# Editing a minibinder against a Streptomyces protein

The target is a mycothiol-dependent maleylpyruvate isomerase metal-binding domain-containing protein from Streptomyces, possibly just one domain of it: MNEPWDSLVSAAAEDSAALLEKCAGDWSRPAGELTWSCTQTVDHLSQAVYGYAALLIARPTDRYVALRVAMDASAPADEIAESVRIGGTLLAQTVRTTDPGAWAWHPWGPGDASAFAAAGALELLVHSRDIAQGFGIEAALDGELCAPVVDRLFPEAPSGQRPADTLLWCAGRIALPGLPRRTDWRWDGTAR

The starting design is a 63-residue minibinder: MLTPEEVVEAVREAKERGDKEAVDALLKTFTQEASQALYLSGDVRLFAFVMKAAPKYNIKPPT

Here is the predicted structure of the unmutated complex.
């Protein structure tokens, strides 16, 4: 049974955008425990999502593409959220139309449409939570979105925890019972 | 001790002059903070160059 990867990206982008709409105020504050400001974090989130779409279109075998997308993070929160929805729509449509055998280079290993869809969803879910934490806003990630990301990108993820907590541990954001917080994590897009 | 921004500039200069030994030495100690500074600099070509080398030097992309 195949997970519809384009739908995962769309849902993650909508959850991310809805959360960011609540983040009114000074975006120069740190995003959660990151050393980046909320401004820098949403700019990175945007570049990652557009960048994964660009990788699936260009399909380089040994490099990134020469593209930098910048978010206007000085815009009101609802326009920032709109821009995140745009990025999610672009990636979802690219994933949907990408040939199943296509792949592109990434520093952590080659990725196909499902890998970059999952990586994009990771960026959307986790970084929007980082930003929300900067604003003191509680963010409960949707476990139905987190589970396929964990399954696709983190084959060594622990079992027995809620999918949202598992994803956050995989991405170095929290500790789990008996498992200290990760400090050097990466995802694995290897086709399986 | 070089700041992350100074490391990025040193890499740029070494690359521009074709000094592969200097690039190798700088990338062997290229920190996460240097990756962040490089990303924030907006130098797309240098970012692509360093990220192409990242698997060899265990350099973390921005995440």
């Amino acid at each position: 049974m195949n997970e519809p990867w384009d739908s995962l990206v769309s849902a993650a982008a909508e959850d991310s955008a809805a959360l960011l709409e609540k983040c009114a105020g000074d975006w120069s504050r740190p995003a959660g425990e990151l050393t980046w400001s909320c401004t820098q974090t949403v700019d990175h989130l945007s570049q990652a999502v557009y960048g994964y779409a660009a990788l699936l279109i260009a399909r380089p075998t040994d490099r990134y593409v020469a593209l930098r997308v910048a978010m206007d993070a000085s815009a009101p929160a609802d326009e920032i959220a709109e821009s995140v929805r745009i990025g999610g729509t672009l990636l979802a449509q690219t994933v949907r139309t990408t040939d199943p055998g296509a792949w592109a280079w990434h520093p952590w290993g080659p990725g196909d449409a499902s890998a970059f869809a999952a990586a994009g969803a990771l960026e959307l879910l986790v970084h929007s939570r980082d930003i929300a934490q900067g604003f003191g806003i509680e963010a409960a990630l949707d476990g139905e979105l987190c589970a396929p990301v964990v399954d696709r990108l983190f084959p060594e993820a622990p079992s027995g925890q809620r999918p949202a907590d598992t994803l956050l541990w995989c991405a170095g954001r929290i500790a789990l019972p008996g498992l200290p917080r990760r400090t050097d994590w990466r995802w694995d897009g290897t086709a399986r | 001790m070089l700041t992350p921004e100074e490391v990025v500039e040193a890499v740029r200069e070494a690359k521009e002059r074709g000094d592969k030994e200097a690039v190798d030495a700088l990338l062997k100690t290229f920190t996460q903070e240097a990756s962040q500074a490089l990303y924030l600099s907006g130098d797309v070509r240098l970012f692509a160059f360093v990220m192409k080398a990242a698997p060899k030097y265990n350099i973390k992309p921005p995440t």

The target site combines helical residues, including Q40, H44, Q47 and H127, with loops carrying W36, D62 through R68, W105 through W108, and W185. It offers aromatic surfaces, polar side chains and exposed backbone. The binder meets it with helices 3 and 4 and a C-terminal loop.

Every structure and effect described here comes from computational prediction, not measurement. Each round edits the best binder so far, called the incumbent, and is judged against it.

## Round 1

Q: Binder F47, in helix 4, rests against target Y64. What does F47→I do?

A: It is predicted to destabilize the complex, so the incumbent stays. The variant cannot be placed reliably, leaving its contacts unknown. A branched aliphatic side chain may be a poor substitute for a phenyl ring against tyrosine.

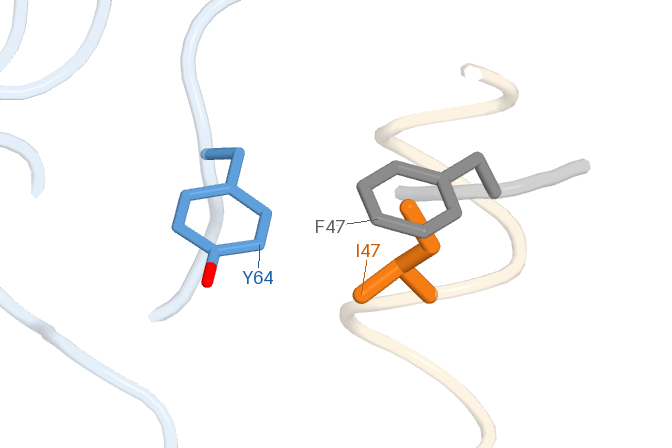
F47→I beside target Y64, with the old side chain in gray, the new one in orange and target residues in blue. These views use one predicted model apiece and draw its polar contacts as dashes; the description keeps to bonds found in a majority of the models.

## Round 2

Q: Binder M51, in helix 4, touches target Y64 and P107, while loop residue K60 forms a salt bridge with target D184. What follows from M51→L with K60→T?

A: Strong destabilization is predicted, and both edits are dropped. No dependable binding geometry emerges. Altered packing, loss of the charge pair or both could be responsible.

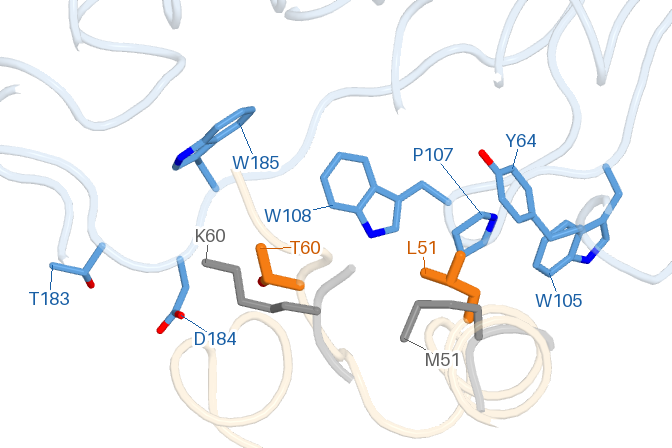
M51→L and K60→T, with target residues including Y64, P107, W108 and D184.

## Round 3

Q: Binder A48, in helix 4, has no consistent target contact. How does A48→Q fare?

A: The edit is predicted to stabilize the complex and joins the incumbent. Glutamine hydrogen-bonds to the backbone of target Y64 and lies against target Y64 and A66. Its length and amide tip probably let it engage a loop that alanine cannot reach.

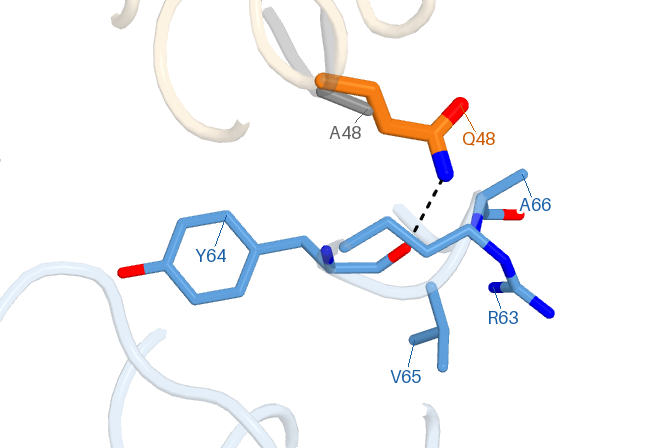
A48→Q beside target R63, Y64, V65 and A66.

## Round 4

Q: Binder F30 sits in a loop, without lasting contact with the target. What is the effect of F30→M?

A: Predicted stability is about the same, so F30 stays. Methionine also makes no lasting contact. Binder Y39 trades its hydrogen bond to the target's D43 backbone for one to target H44 and leaves target R68, while binder P62 leaves target W36. These shifts apparently add up to little.

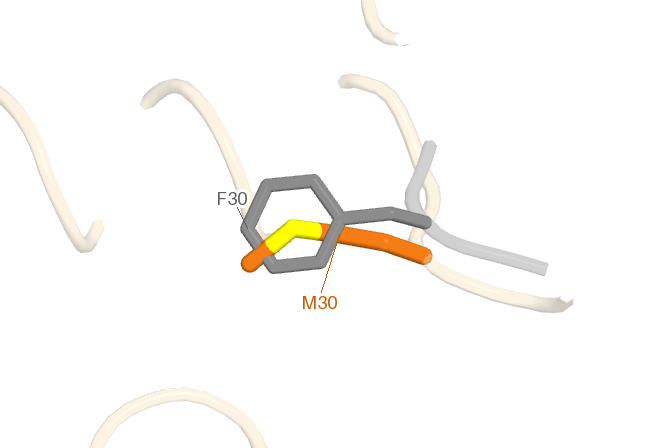
F30→M, with no target residue close enough to draw.

## Round 5

Q: Binder Y39, in helix 3, hydrogen-bonds to the backbone of target D43 and lies against target H44, Q47 and R68. What happens with Y39→E?

A: It is predicted to destabilize the complex greatly and is set aside. The variant's placement is uncertain, so contacts cannot explain the result. In this particular sequence, glutamate may fail to make up for the ring's packing.

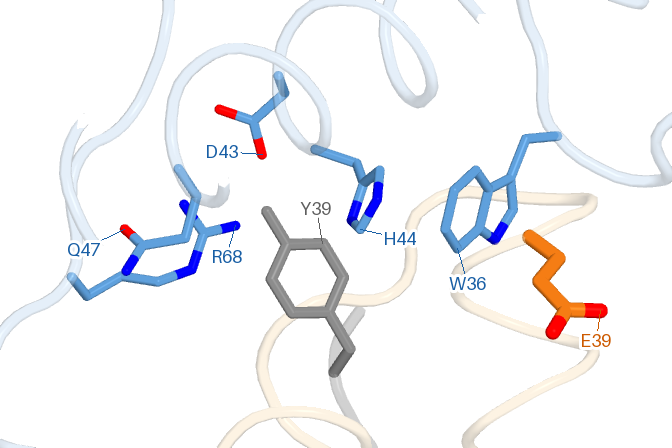
Y39→E laid onto the earlier design's pose, near target W36, D43, H44, Q47 and R68.

## Round 6

Q: Binder K56, in helix 4, has no regular partner on the target. What comes of reversing its charge with K56→E?

A: The prediction is essentially unchanged, and lysine remains. Glutamate finds no partner either, which suggests that charge here matters little.

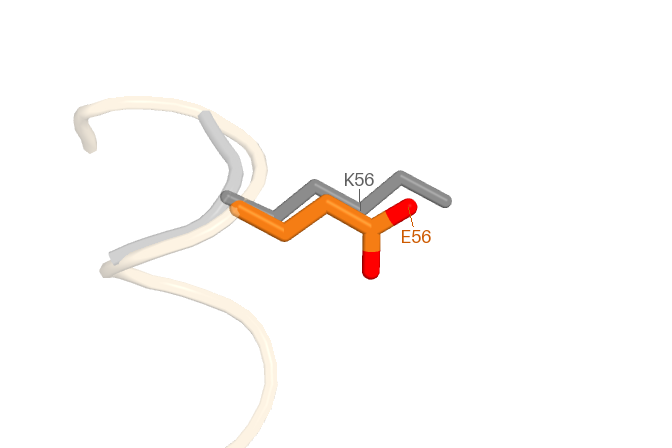
K56→E, with no target residue within drawing range.

## Round 7

Q: Binder N58, in the C-terminal loop, hydrogen-bonds to target R186. How does N58→G compare?

A: The complex is predicted to be about as stable as before, and the incumbent stands. Glycine loses the contact, so that bond probably contributes little, as is common when water can satisfy both partners.

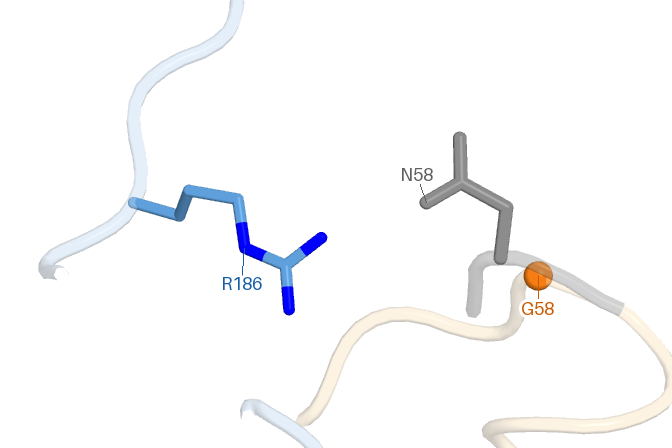
N58→G beside target R186.

## Round 8

Q: Binder Q36, in helix 3, hydrogen-bonds to target T35 and touches target W36. The binder's terminal T63 lies against target W108 and W185, its backbone hydrogen-bonding to target H127. What do Q36→G and T63→Q do together?

A: They are predicted to destabilize the complex, and neither is kept. Glycine only grazes target W36, while glutamine retains the backbone bond but loses both tryptophan contacts. Binder Q48 gains a bond to the target's V65 backbone, and binder P55 leaves target P107. Lost tryptophan packing is a plausible cause, though neither edit can be singled out.

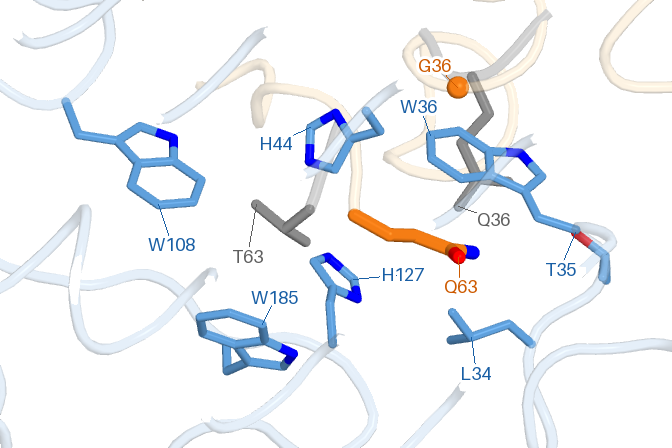
Q36→G and T63→Q, with target residues including T35, W36, W108, H127 and W185.

## Round 9

Q: Binder Q32, in helix 3, makes no persistent target contact. What does Q32→E bring?

A: Stabilization is predicted, and E32 is carried forward. It makes no persistent contact either, and binder Y39 loses its bond to the target's D43 backbone. The contacts do not explain the gain; longer-range electrostatics is one possibility.

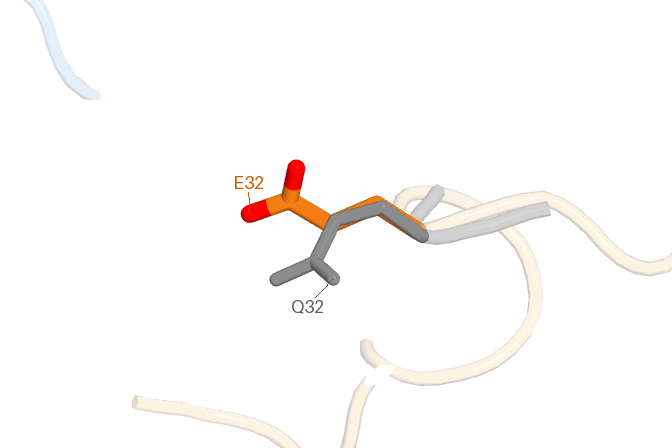
Q32→E, with no target residue near enough to show.

## Round 10

Q: Binder T63 touches target W108 and W185 and bonds through its backbone to target H127. What is the result of T63→V?

A: Predicted stability hardly moves, so threonine stays. Valine keeps both tryptophan contacts without the hydrogen bond. The two side chains have similar shapes, suggesting that fit matters more here than that bond.

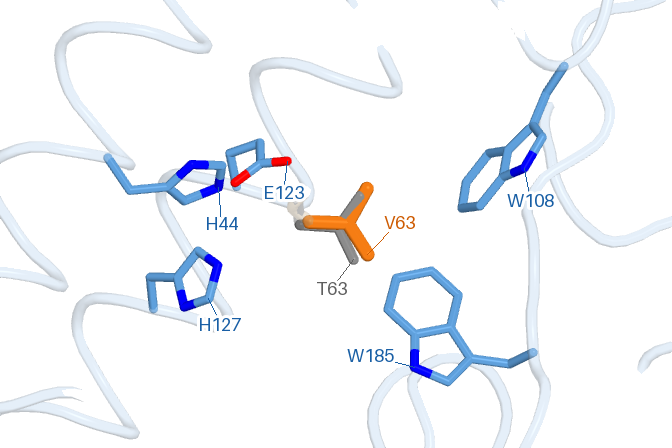
T63→V among target H44, W108, E123, H127 and W185.

## Round 11

Q: In binder helix 3, A34 has no consistent target contact, while Y39 now touches target W36, H44, Q47 and R68. How does A34→D with Y39→E fare?

A: The pair is predicted to stabilize the complex greatly, and both edits enter the incumbent. Binder D34 has no consistent partner. Binder E39 hydrogen-bonds to target H44, lies against target H44 and Q47, and bonds through its own backbone to target R68. Binder Q48 gains packing against target Y64, while binder P62 leaves target W36.

Y39→E was strongly unfavorable in round 5, when the binder had neither E32 nor D34. Its effect may depend on those acidic neighbors, but this round cannot divide the credit between its two edits.

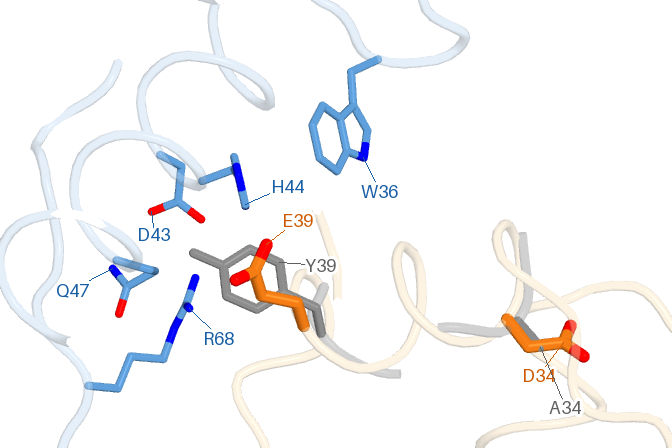
A34→D and Y39→E, with target W36, D43, H44, Q47 and R68.

## Round 12

Q: Binder V44, in helix 4, sits against target A66, L67 and R68. What does V44→A do?

A: The edit is predicted to destabilize the complex and is discarded. Alanine reaches only target A66, so valine's two methyl groups probably fill useful space along this loop.

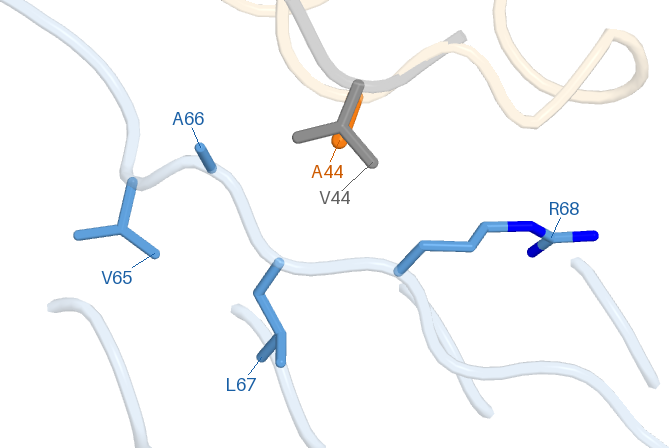
V44→A beside target V65, A66, L67 and R68.

## Round 13

Q: Binder E39 contacts target H44, Q47 and R68. What follows from E39→A?

A: Destabilization is predicted, and glutamate stays. Alanine merely brushes target R68, although binder P62 returns to target W36. The lost hydrogen bonds and packing likely outweigh that recovery.

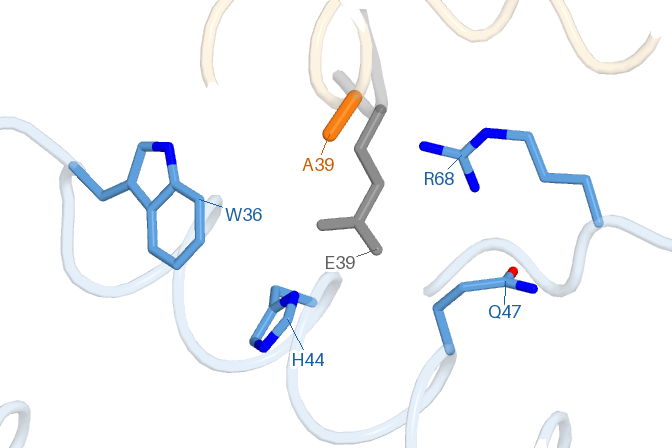
E39→A near target W36, H44, Q47 and R68.

## Round 14

Q: Binder Q48 lies along target Y64, V65 and A66, hydrogen-bonding to the backbone of the first. How does Q48→H compare?

A: Histidine is predicted to destabilize the complex sharply, so Q48 remains. The ring touches the same residues but bonds to the backbone of target V65 instead, and binder V44 loses target A66. A rigid ring may not reproduce glutamine's bonding geometry without disturbing nearby packing.

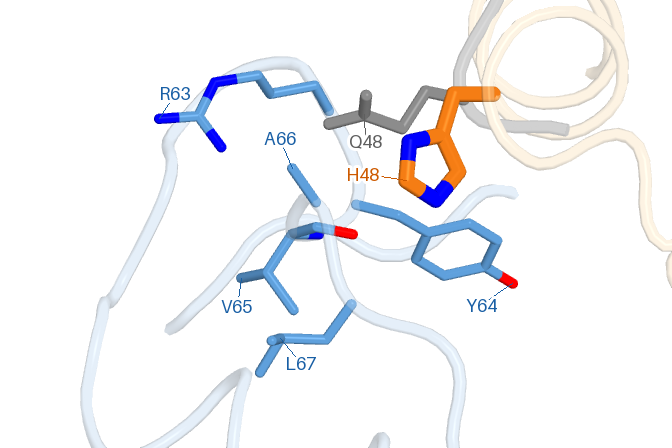
Q48→H alongside target R63 through L67.

## Round 15

Q: Binder A54, in helix 4, just grazes target P107. What happens with A54→R?

A: A large destabilization is predicted, and alanine is retained. The variant has no trustworthy bound arrangement. Arginine may be too bulky here, or its charge may be unwelcome near target R186.

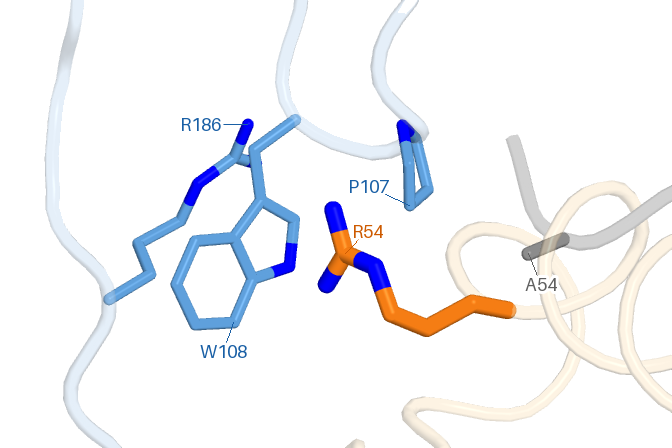
A54→R near target P107, W108 and R186.

## Round 16

Q: Binder E39 rests on target H44 and Q47, with hydrogen bonds to target H44 and R68. What is the effect of E39→Q?

A: It is predicted to destabilize the complex, leaving the incumbent in place. Glutamine preserves both bonds and the contact with target Q47, but loses the packing against target H44. Since the side chains are nearly the same size, the negative charge probably helps in this background.

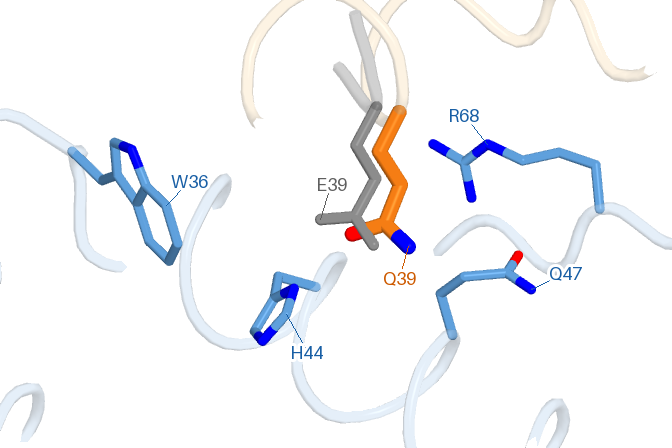
E39→Q with target W36, H44, Q47 and R68.

## Round 17

Q: Binder F47 still rests against target Y64. What comes of F47→H?

A: The complex is predicted to be strongly destabilized, and F47 stays. Histidine still touches target Y64, and binder P62 regains target W36. However, binder V44, Q48 and P55 lose target R68, V65 and P107, respectively. Together with round 1, this suggests that a large nonpolar ring helps seat helix 4.

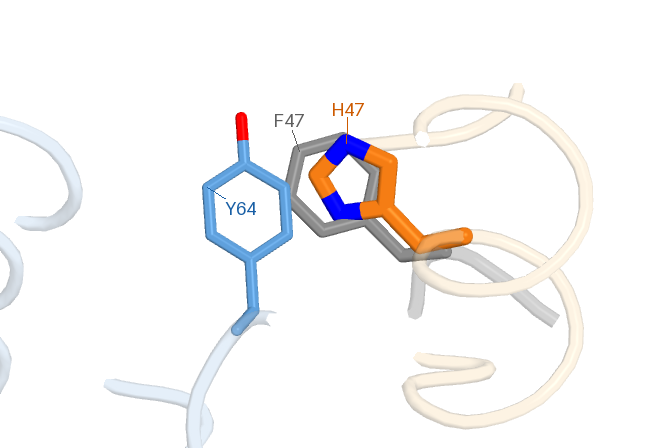
F47→H beside target Y64.

## Round 18

Q: Binder M51 spans target Y64 and P107. How does M51→T fare?

A: It is predicted to destabilize the complex greatly and is dropped. Threonine touches only target Y64, and binder Q48 loses packing against that residue. A short, polar side chain probably cannot bridge the two target loops, and threonine also suits helices less well.

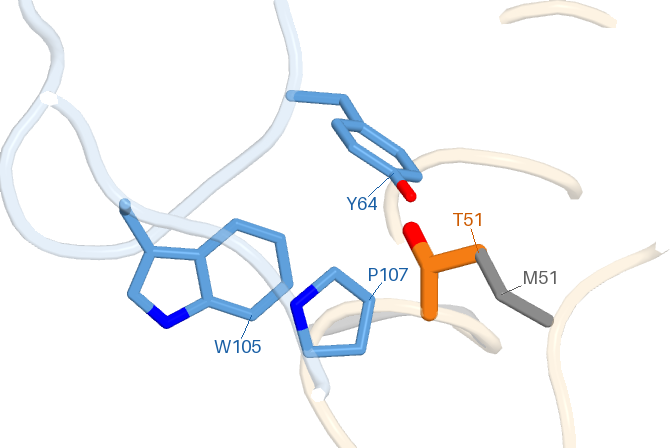
M51→T near target Y64, W105 and P107.

## What this target wants from a binder

The best design overall carries Q32→E, A34→D, Y39→E and A48→Q, and is predicted to form a far more stable complex than the starting design, with a confidently modelled interface.

Its sequence is: MLTPEEVVEAVREAKERGDKEAVDALLKTFTEEDSQALELSGDVRLFQFVMKAAPKYNIKPPT

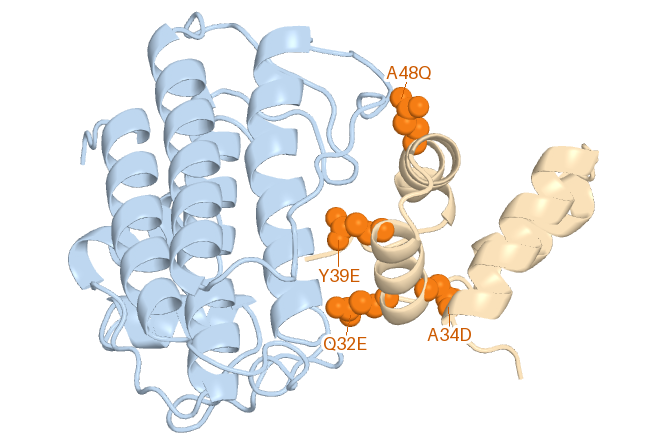
The whole final complex, with the target in pale blue, the binder in pale orange and side chains that differ from the start as orange spheres.

In binder helix 4, the predictions favor valine at 44 against target A66 through R68, phenylalanine at 47 against target Y64, glutamine at 48 to reach that tyrosine's backbone, and methionine at 51 to bridge target Y64 and P107. Binder K52 pairs with target D62, and binder P55 meets target W105 and P107, though neither is tested by an edit.

In binder helix 3, they favor glutamate at 39, facing target H44 and Q47, when binder E32 and D34 accompany it. In the binder's tail, K60, P61 and T63 cover target P107, W108 and W185, and either threonine or valine suits position 63.

The predictions disfavor shortening binder residues 39, 44 or 51, placing isoleucine at 47 or histidine at 47 or 48, and putting arginine at 54. They also disfavor the pairs M51→L with K60→T and Q36→G with T63→Q, while the edits tried at binder positions 30, 56 and 58 make little difference.